# Designing a nanobody against a DUF4926 protein

The target, a DUF4926 domain-containing protein from Cyanophyceae: MNNFKELDMVALTEDRQTTHFETGVPITLYKRQVGTIVMEYDGKAFEVEFSNNDGTTYAMETVPANQLILLHYQLVTAIA

The starting binder, a 119-residue nanobody: QLQLVESGGGLVQAGGSLRLSCTASGRTRTMGWFRQGPGKEREFVALIVVGSGETYYADSVKGRFTISRDNAKNTLYLQMNSLKSEDTAVYYCAARQRYGGDPRPLGYWGKGTRVTVSS

Predicted complex (target, then binder):
Amino acid sequence: MNNFKELDMVALTEDRQTTHFETGVPITLYKRQVGTIVMEYDGKAFEVEFSNNDGTTYAMETVPANQLILLHYQLVTAIA
Amino acid sequence: QLQLVESGGGLVQAGGSLRLSCTASGRTRTMGWFRQGPGKEREFVALIVVGSGETYYADSVKGRFTISRDNAKNTLYLQMNSLKSEDTAVYYCAARQRYGGDPRPLGYWGKGTRVTVSS
């Protein structure tokens, strides 16, 4: 089972229909769209923030755990 | 802006039932219940996604508590059955506005309603 936590980077496993965070205009989040976990609901679902390159939020979604994949975009080096 | 008002808390004997309500002043995307027991951190209880109707429960309450929503009344419910002393807590309603507003994941919180389960 995936053990996601706050601040993990994750990708969607399927498309989702939603609305823009600020404006409410309909938008589509696509499979492999990348976001950040900002809240956990006992491991069952997570609140995921999707941000533009300038850091502004364009979507915030409640996503079940089985529709997310954990990403490792930073190298984690062991302390020697 | 978005306001949440809980009601329905009280004193109940172990094994009993209680129903909490939370009325929202505006449209929401996600609503849920959280609780904070004496000397404990606030913990997740149950969540419902408005629109899809998907629900999620903390393991500690699954099978005993049911979250539901009346869309016409913009009201969230928590039916609590088979209550135990460890369910004693202040229960908070929390929500995300449908769009805009507070940027936090659940940016709007009620003042809470107290539930005391006596043995």

The target site spans strands and loops. It offers nonpolar surface at V38, M39, Y41 and M60, acidic side chains at D42, E47 and E61, and a turn running from F21 to G24.

All structures and binding effects here are computed, and none has been measured. Numbering is sequential along each chain and follows no antibody scheme. Each round mutates the reference, the best design so far. CDR1, CDR2 and CDR3 are the binder's variable loops.

## Round 1

Q: Binder L47, at the start of CDR2, rests on target Y41. In CDR3, R96 forms a salt bridge with target E47 and lies against M60. What does L47P+R96G do?

A: The modelled interface deteriorates sharply, and the binder cannot be placed reliably. Glycine removes the charge and proline may distort the strand, so either could be responsible.

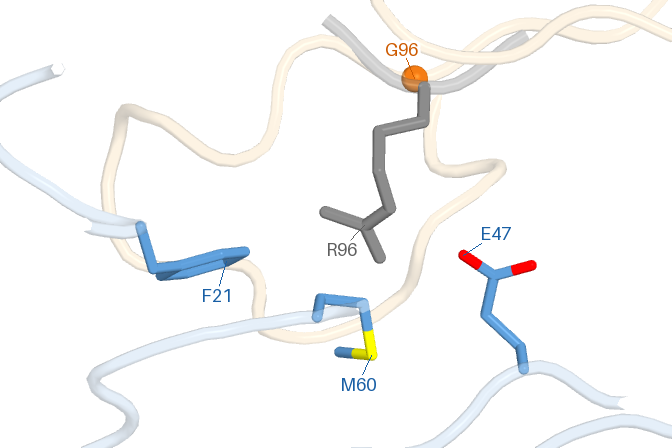
R96G near target F21, E47 and M60, with the variant laid onto the earlier pose (old side chain gray, new orange, target blue). The close-ups each come from a single predicted structure, whose polar contacts are dashed; the text follows the consensus of the predictions, so the two can differ.

## Round 2

Q: Binder R96 pairs with target E47, while Y99, also in CDR3, covers target E22, T23 and G24. How does R96E+Y99I fare?

A: Computed binding goes down. E96 puts a negative charge beside target E47, and I99 keeps target T23 and G24 but loses E22. Repulsion and reduced coverage probably both contribute.

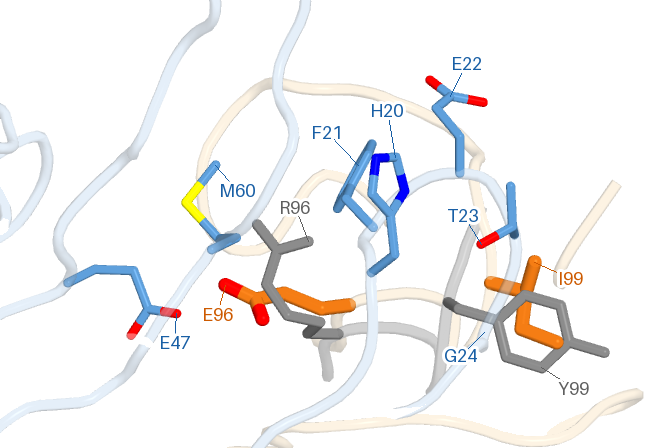
R96E+Y99I with target H20 to G24, E47 and M60.

## Round 3

Q: Late in CDR3, binder P105 sits against target V38, M39 and E47, and binder L106 against target M39 and Y41. What follows from P105Y+L106F?

A: The predicted loss is large, with no dependable binding arrangement. Two aromatic rings may crowd this patch, and removing proline may loosen the loop.

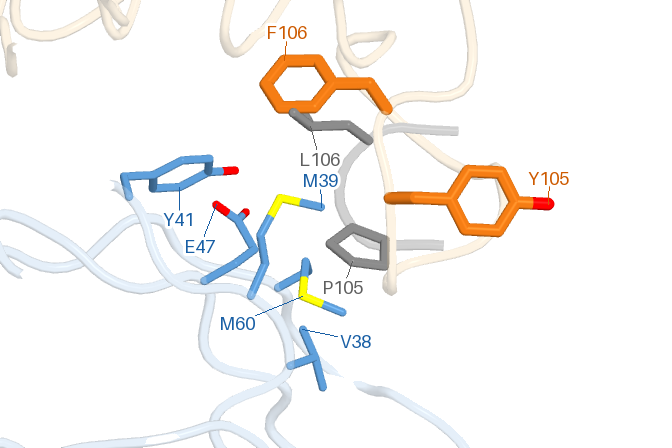
P105Y+L106F with target V38, M39, Y41, E47 and M60.

## Round 4

Q: Binder V49 in CDR2 contacts target T62, and binder R96 engages target E47 and M60. What happens with V49T+R96Y?

A: It comes out far behind in the prediction, and its placement is uncertain. Tyrosine cannot replace a salt bridge, and threonine makes a nonpolar contact more polar. Either might explain the loss.

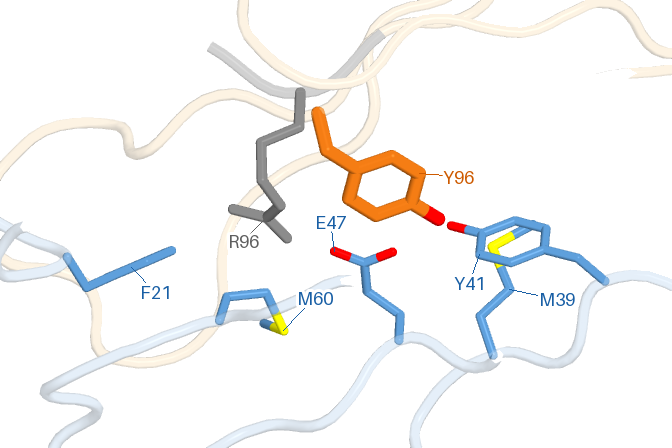
R96Y laid onto the earlier pose, near target F21, M39, Y41, E47 and M60.

## Round 5

Q: Binder V49 touches target T62, and binder L106 leans on target M39 and Y41. What is the effect of enlarging both with V49I+L106W?

A: Computed binding drops steeply. Both residues keep their partners, and W106 adds a hydrogen bond to target Y41. However, binder T30 loses its hydrogen bond to target T62, and binder F34 parts from target Y41. The added bulk may displace neighbouring contacts.

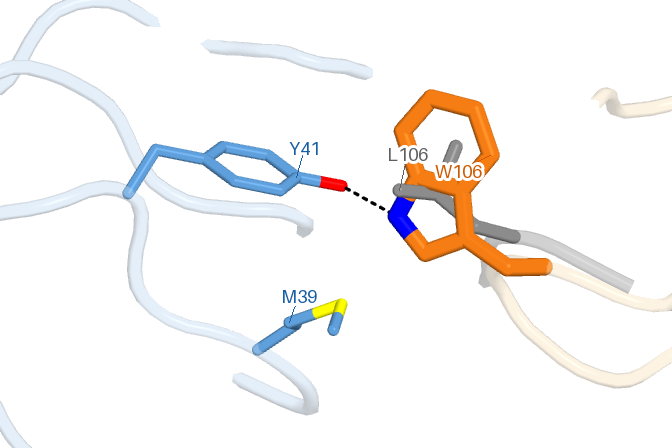
L106W with target M39 and Y41.

## Round 6

Q: In CDR1, binder R29 hydrogen-bonds to target T18 and T19 and forms a salt bridge with E61. Binder Y99 lies along the target's turn. How does R29Y+Y99R compare?

A: It is inferior by the score. Y29 only grazes target M60, R99 only brushes target F21, and binder A58 loses contact with target D42. Neither replacement seems to take over the old residue's job.

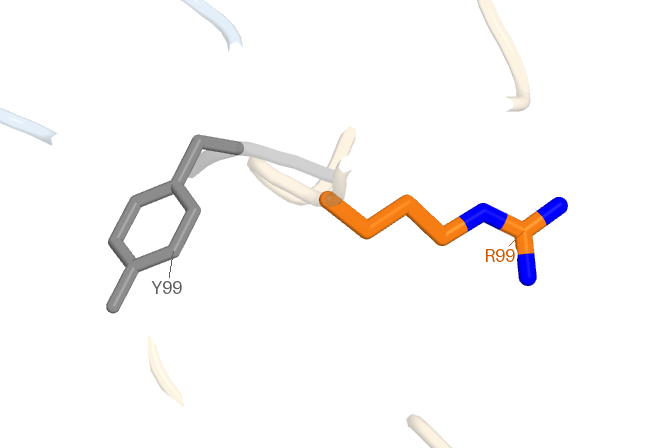
Y99R with the old binder laid onto the new pose and no target residue close enough to draw.

## Round 7

Q: Binder T30 in CDR1 hydrogen-bonds to target T62, and binder R96 meets target E47 and M60. What does T30V+R96K bring?

A: The modelled interface deteriorates. V30 has no hydroxyl and scarcely reaches target T62. K96 retains the salt bridge and packing, and hydrogen-bonds to the backbone of target M60. The cost could lie in the missing hydroxyl or in lysine's smaller charged group.

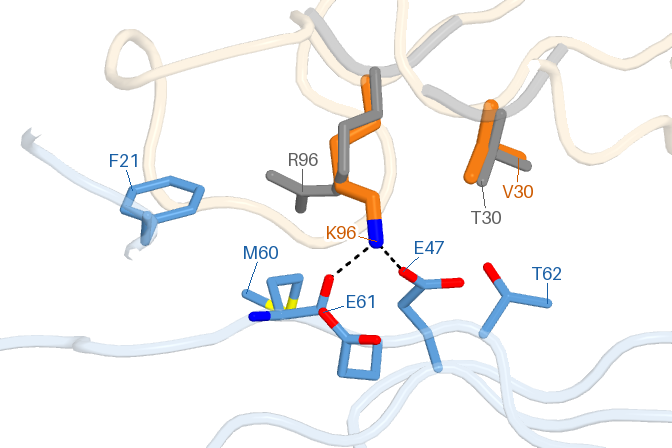
T30V+R96K with target F21, E47, M60, E61 and T62.

## Round 8

Q: Binder R29 reaches target T18, T19 and E61, and binder V49 rests on target T62. What happens with R29K+V49Q?

A: Computed binding goes up, and this design becomes the reference. K29 keeps the hydrogen bond to target T18 and the salt bridge with E61, but not the bond to T19. Q49 both contacts and hydrogen-bonds to target T62, while binder T30 gives up its own bond there. Glutamine's amide may suit this polar spot, though the two mutations are not tested apart.

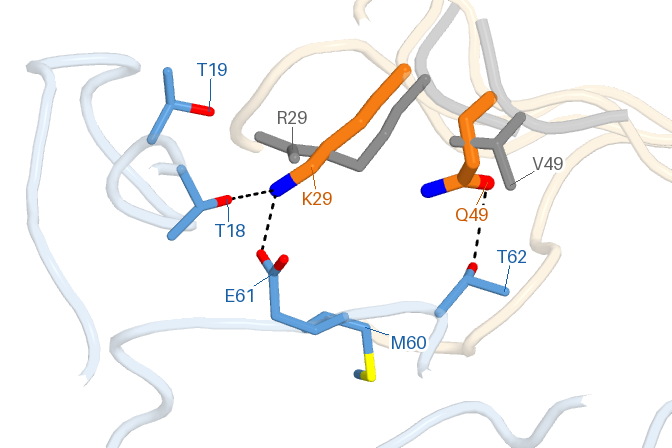
R29K+V49Q with target T18, T19, M60, E61 and T62.

## Round 9

Q: Binder R96 pairs with target E47 and lies on M60, now also bonding to its backbone. Binder Y99 spans target E22 to G24. What follows from R96Q+Y99T?

A: The result is a large predicted loss. Q96 keeps only the packing against target M60, and T99 misses target E22. Binder T30 regains its hydrogen bond to target T62, apparently too little to offset the missing charge and ring.

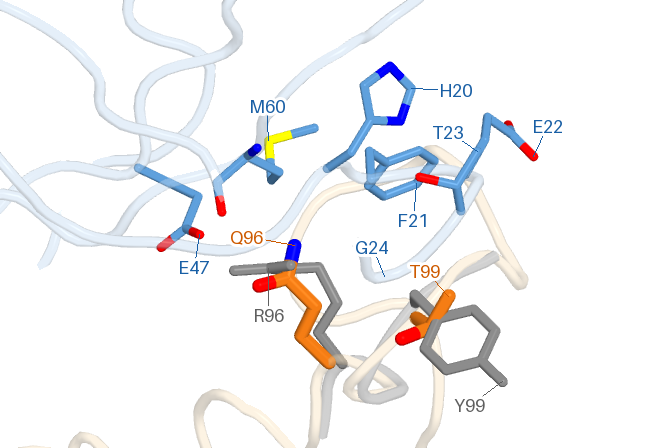
R96Q+Y99T with target H20 to G24, E47 and M60.

## Round 10

Q: Binder T30 now only skims target T62, and binder E54 in CDR2 has no consistent target contact. How does T30V+E54D fare?

A: The modelled interface improves, and both mutations join the reference. V30 lightly touches target E47 and T62, D54 has no steady partner, and binder Q49 loses its hydrogen bond to T62. These contacts do not explain the gain. The result does hint that R96K was the costly mutation in round 7, although the backgrounds differ.

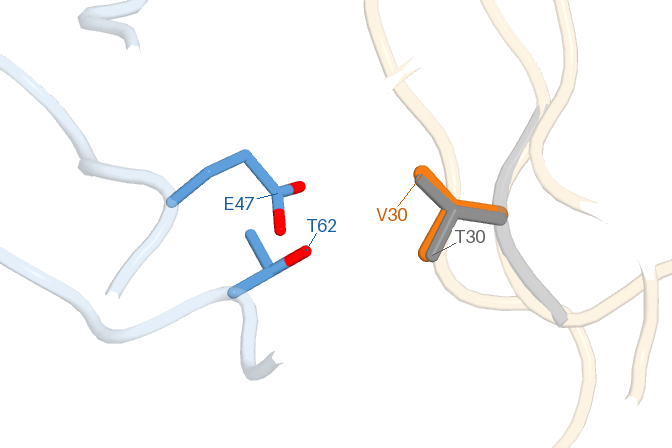
T30V with target E47 and T62.

## Round 11

Q: Binder Y56, at the end of CDR2, lies across target K44, A45 and P64. In CDR3, G100 shares a backbone-to-backbone hydrogen bond with target F21. What does Y56L+G100R do?

A: It is far inferior by the score, and no reliable complex emerges. Leucine may cover too little surface, while arginine may hinder a close backbone approach that glycine allows.

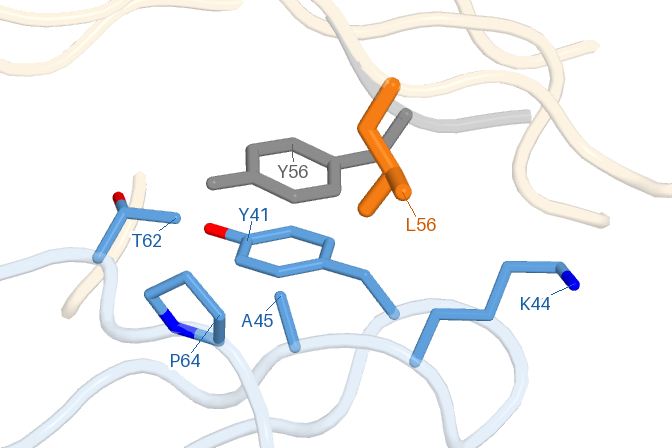
Y56L with target Y41, K44, A45, T62 and P64.

## Round 12

Q: Binder L47 contacts target Y41, and binder Y99 covers the target's turn. What is the effect of L47F+Y99L?

A: Computed binding falls a long way, leaving the binder's position unresolved. Phenylalanine could crowd target Y41, and leucine lacks a flat ring to lay along the turn.

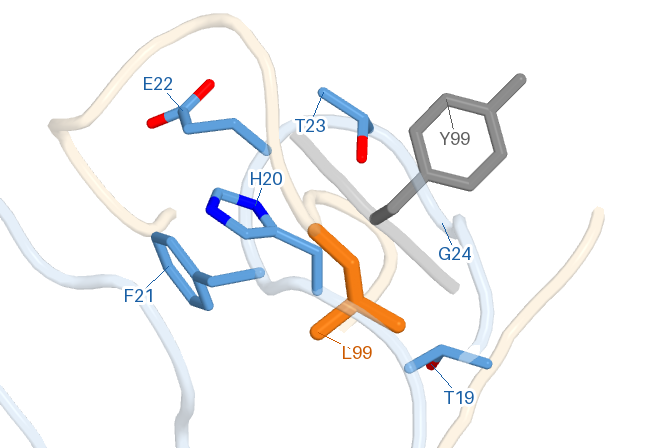
Y99L laid onto the earlier pose, beside target T19 to G24.

## Round 13

Q: Binder Y56 rests on target K44, A45 and P64, while P103 in CDR3 just grazes target F21 and M60. How does Y56D+P103V compare?

A: It falls far behind in the prediction, with no trustworthy placement. Aspartate might in principle pair with target K44, but it sacrifices a broad packing surface. Losing proline may also reshape CDR3.

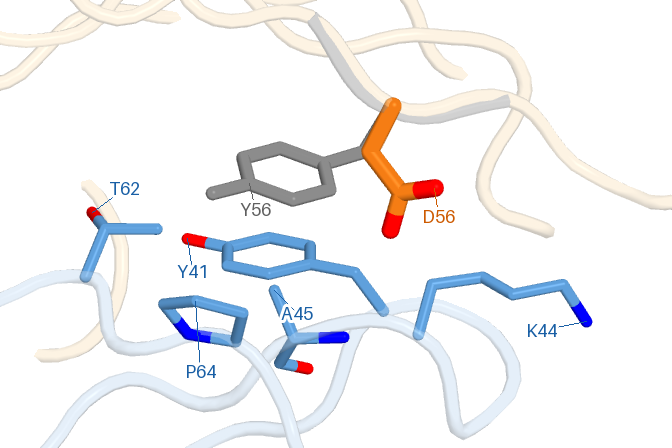
Y56D laid onto the earlier pose, near target Y41, K44, A45, T62 and P64.

## Round 14

Q: Binder R96 holds target E47 and M60, and binder L106 meets target M39 and Y41. What does R96K+L106F bring?

A: The modelled interface deteriorates severely, and contacts cannot be assigned with confidence. Preserving charge at one position and hydrophobicity at the other is not enough, which suggests that shape matters at one or both.

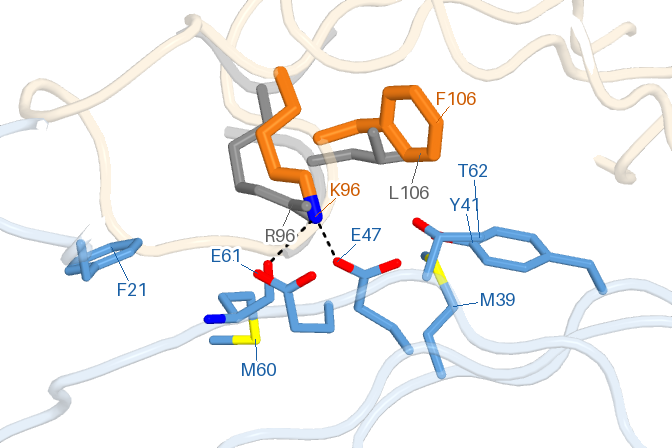
R96K+L106F with target residues including M39, Y41, E47 and M60.

## Round 15

Q: Binder V30 brushes target E47 and T62, and binder Y99 lies against target E22 to G24. What happens with V30P+Y99P?

A: A large predicted loss follows, without a settled binding geometry. Proline restricts the backbone and removes its amide hydrogen, so either loop may be distorted. The tyrosine ring is also gone.

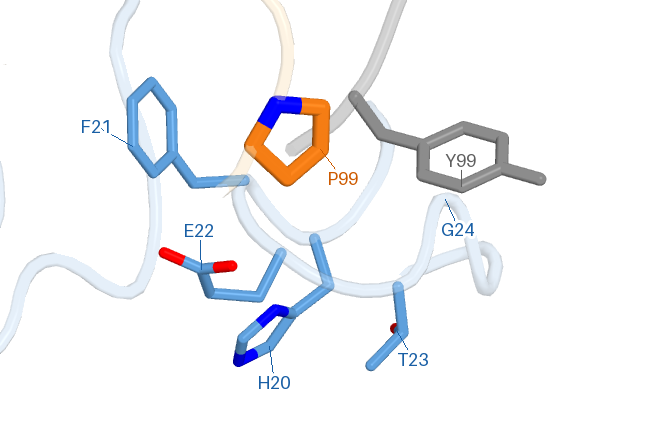
Y99P laid onto the earlier pose, beside target H20 to G24.

## Round 16

Q: Binder K29 hydrogen-bonds to target T18 and pairs with E61, while binder Y99 covers target E22 to G24. What follows from K29Y+Y99F?

A: Computed binding goes down sharply. Y29 hydrogen-bonds to target E61, but the salt bridge and the bond to T18 disappear. F99 keeps target T23 and G24 but loses E22, and binder P103 settles against target F21. The missing charge, the missing hydroxyl at 99, or both probably outweigh the new contacts.

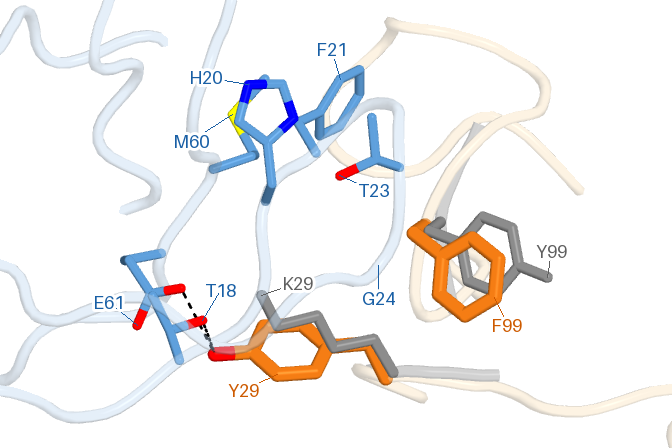
K29Y+Y99F with target residues including T18, T23, G24 and E61.

## Round 17

Q: With binder K29 engaging target T18 and E61, and binder Y99 on the target's turn, how does K29Y+Y99L fare?

A: It is far inferior by the score, and the model finds no convincing placement. The likely costs are the lost charge pair and aromatic surface, but their shares cannot be separated.

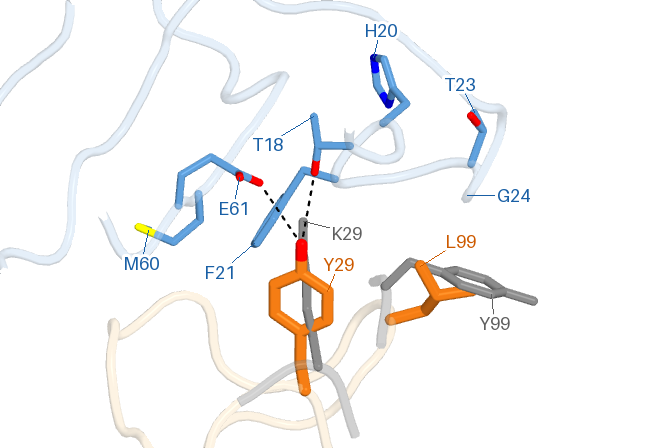
K29Y+Y99L with target residues including T18, T23, G24 and E61.

## The best design and what this target wants

The best design comes from round 10. It carries R29K+T30V+V49Q+E54D and comes out far ahead of the start in the prediction, with a confidently modelled interface.

Its sequence: QLQLVESGGGLVQAGGSLRLSCTASGRTKVMGWFRQGPGKEREFVALIQVGSGDTYYADSVKGRFTISRDNAKNTLYLQMNSLKSEDTAVYYCAARQRYGGDPRPLGYWGKGTRVTVSS

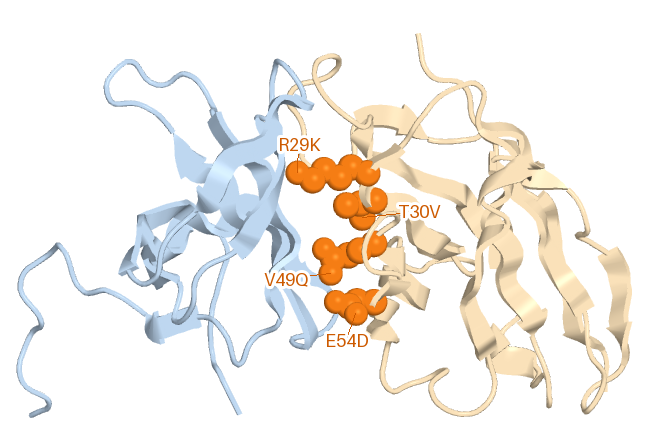
The final complex, with the target pale blue, the binder pale orange and side chains that differ from the start as orange spheres.

The predictions favor positive charges facing two target acids: binder K29 opposite target E61, and binder R96 opposite target E47. Lysine serves at 29, whereas every design replacing R96 falls behind, even with lysine.

They also favor keeping binder Y56 over target K44, A45 and P64, and binder Y99 along the target's turn, where binder G100 bonds to the backbone of target F21. Around target M39 and Y41, binder F34, F44, L47, P105 and L106 supply nonpolar packing. Binder Q49 rests on target T62. Binder A58 and D59, never mutated, meet target D42, and D59 forms a salt bridge with target K44 despite the like charge nearby.

The predictions argue against an acid at binder position 96, aromatic bulk at 47, 105 or 106, tyrosine at 29, new prolines at 30, 47 or 99, and replacing Y56, Y99 or G100. Because every round changes two residues, these preferences are inferences from pairs, best supported at the repeatedly tested positions 96 and 99.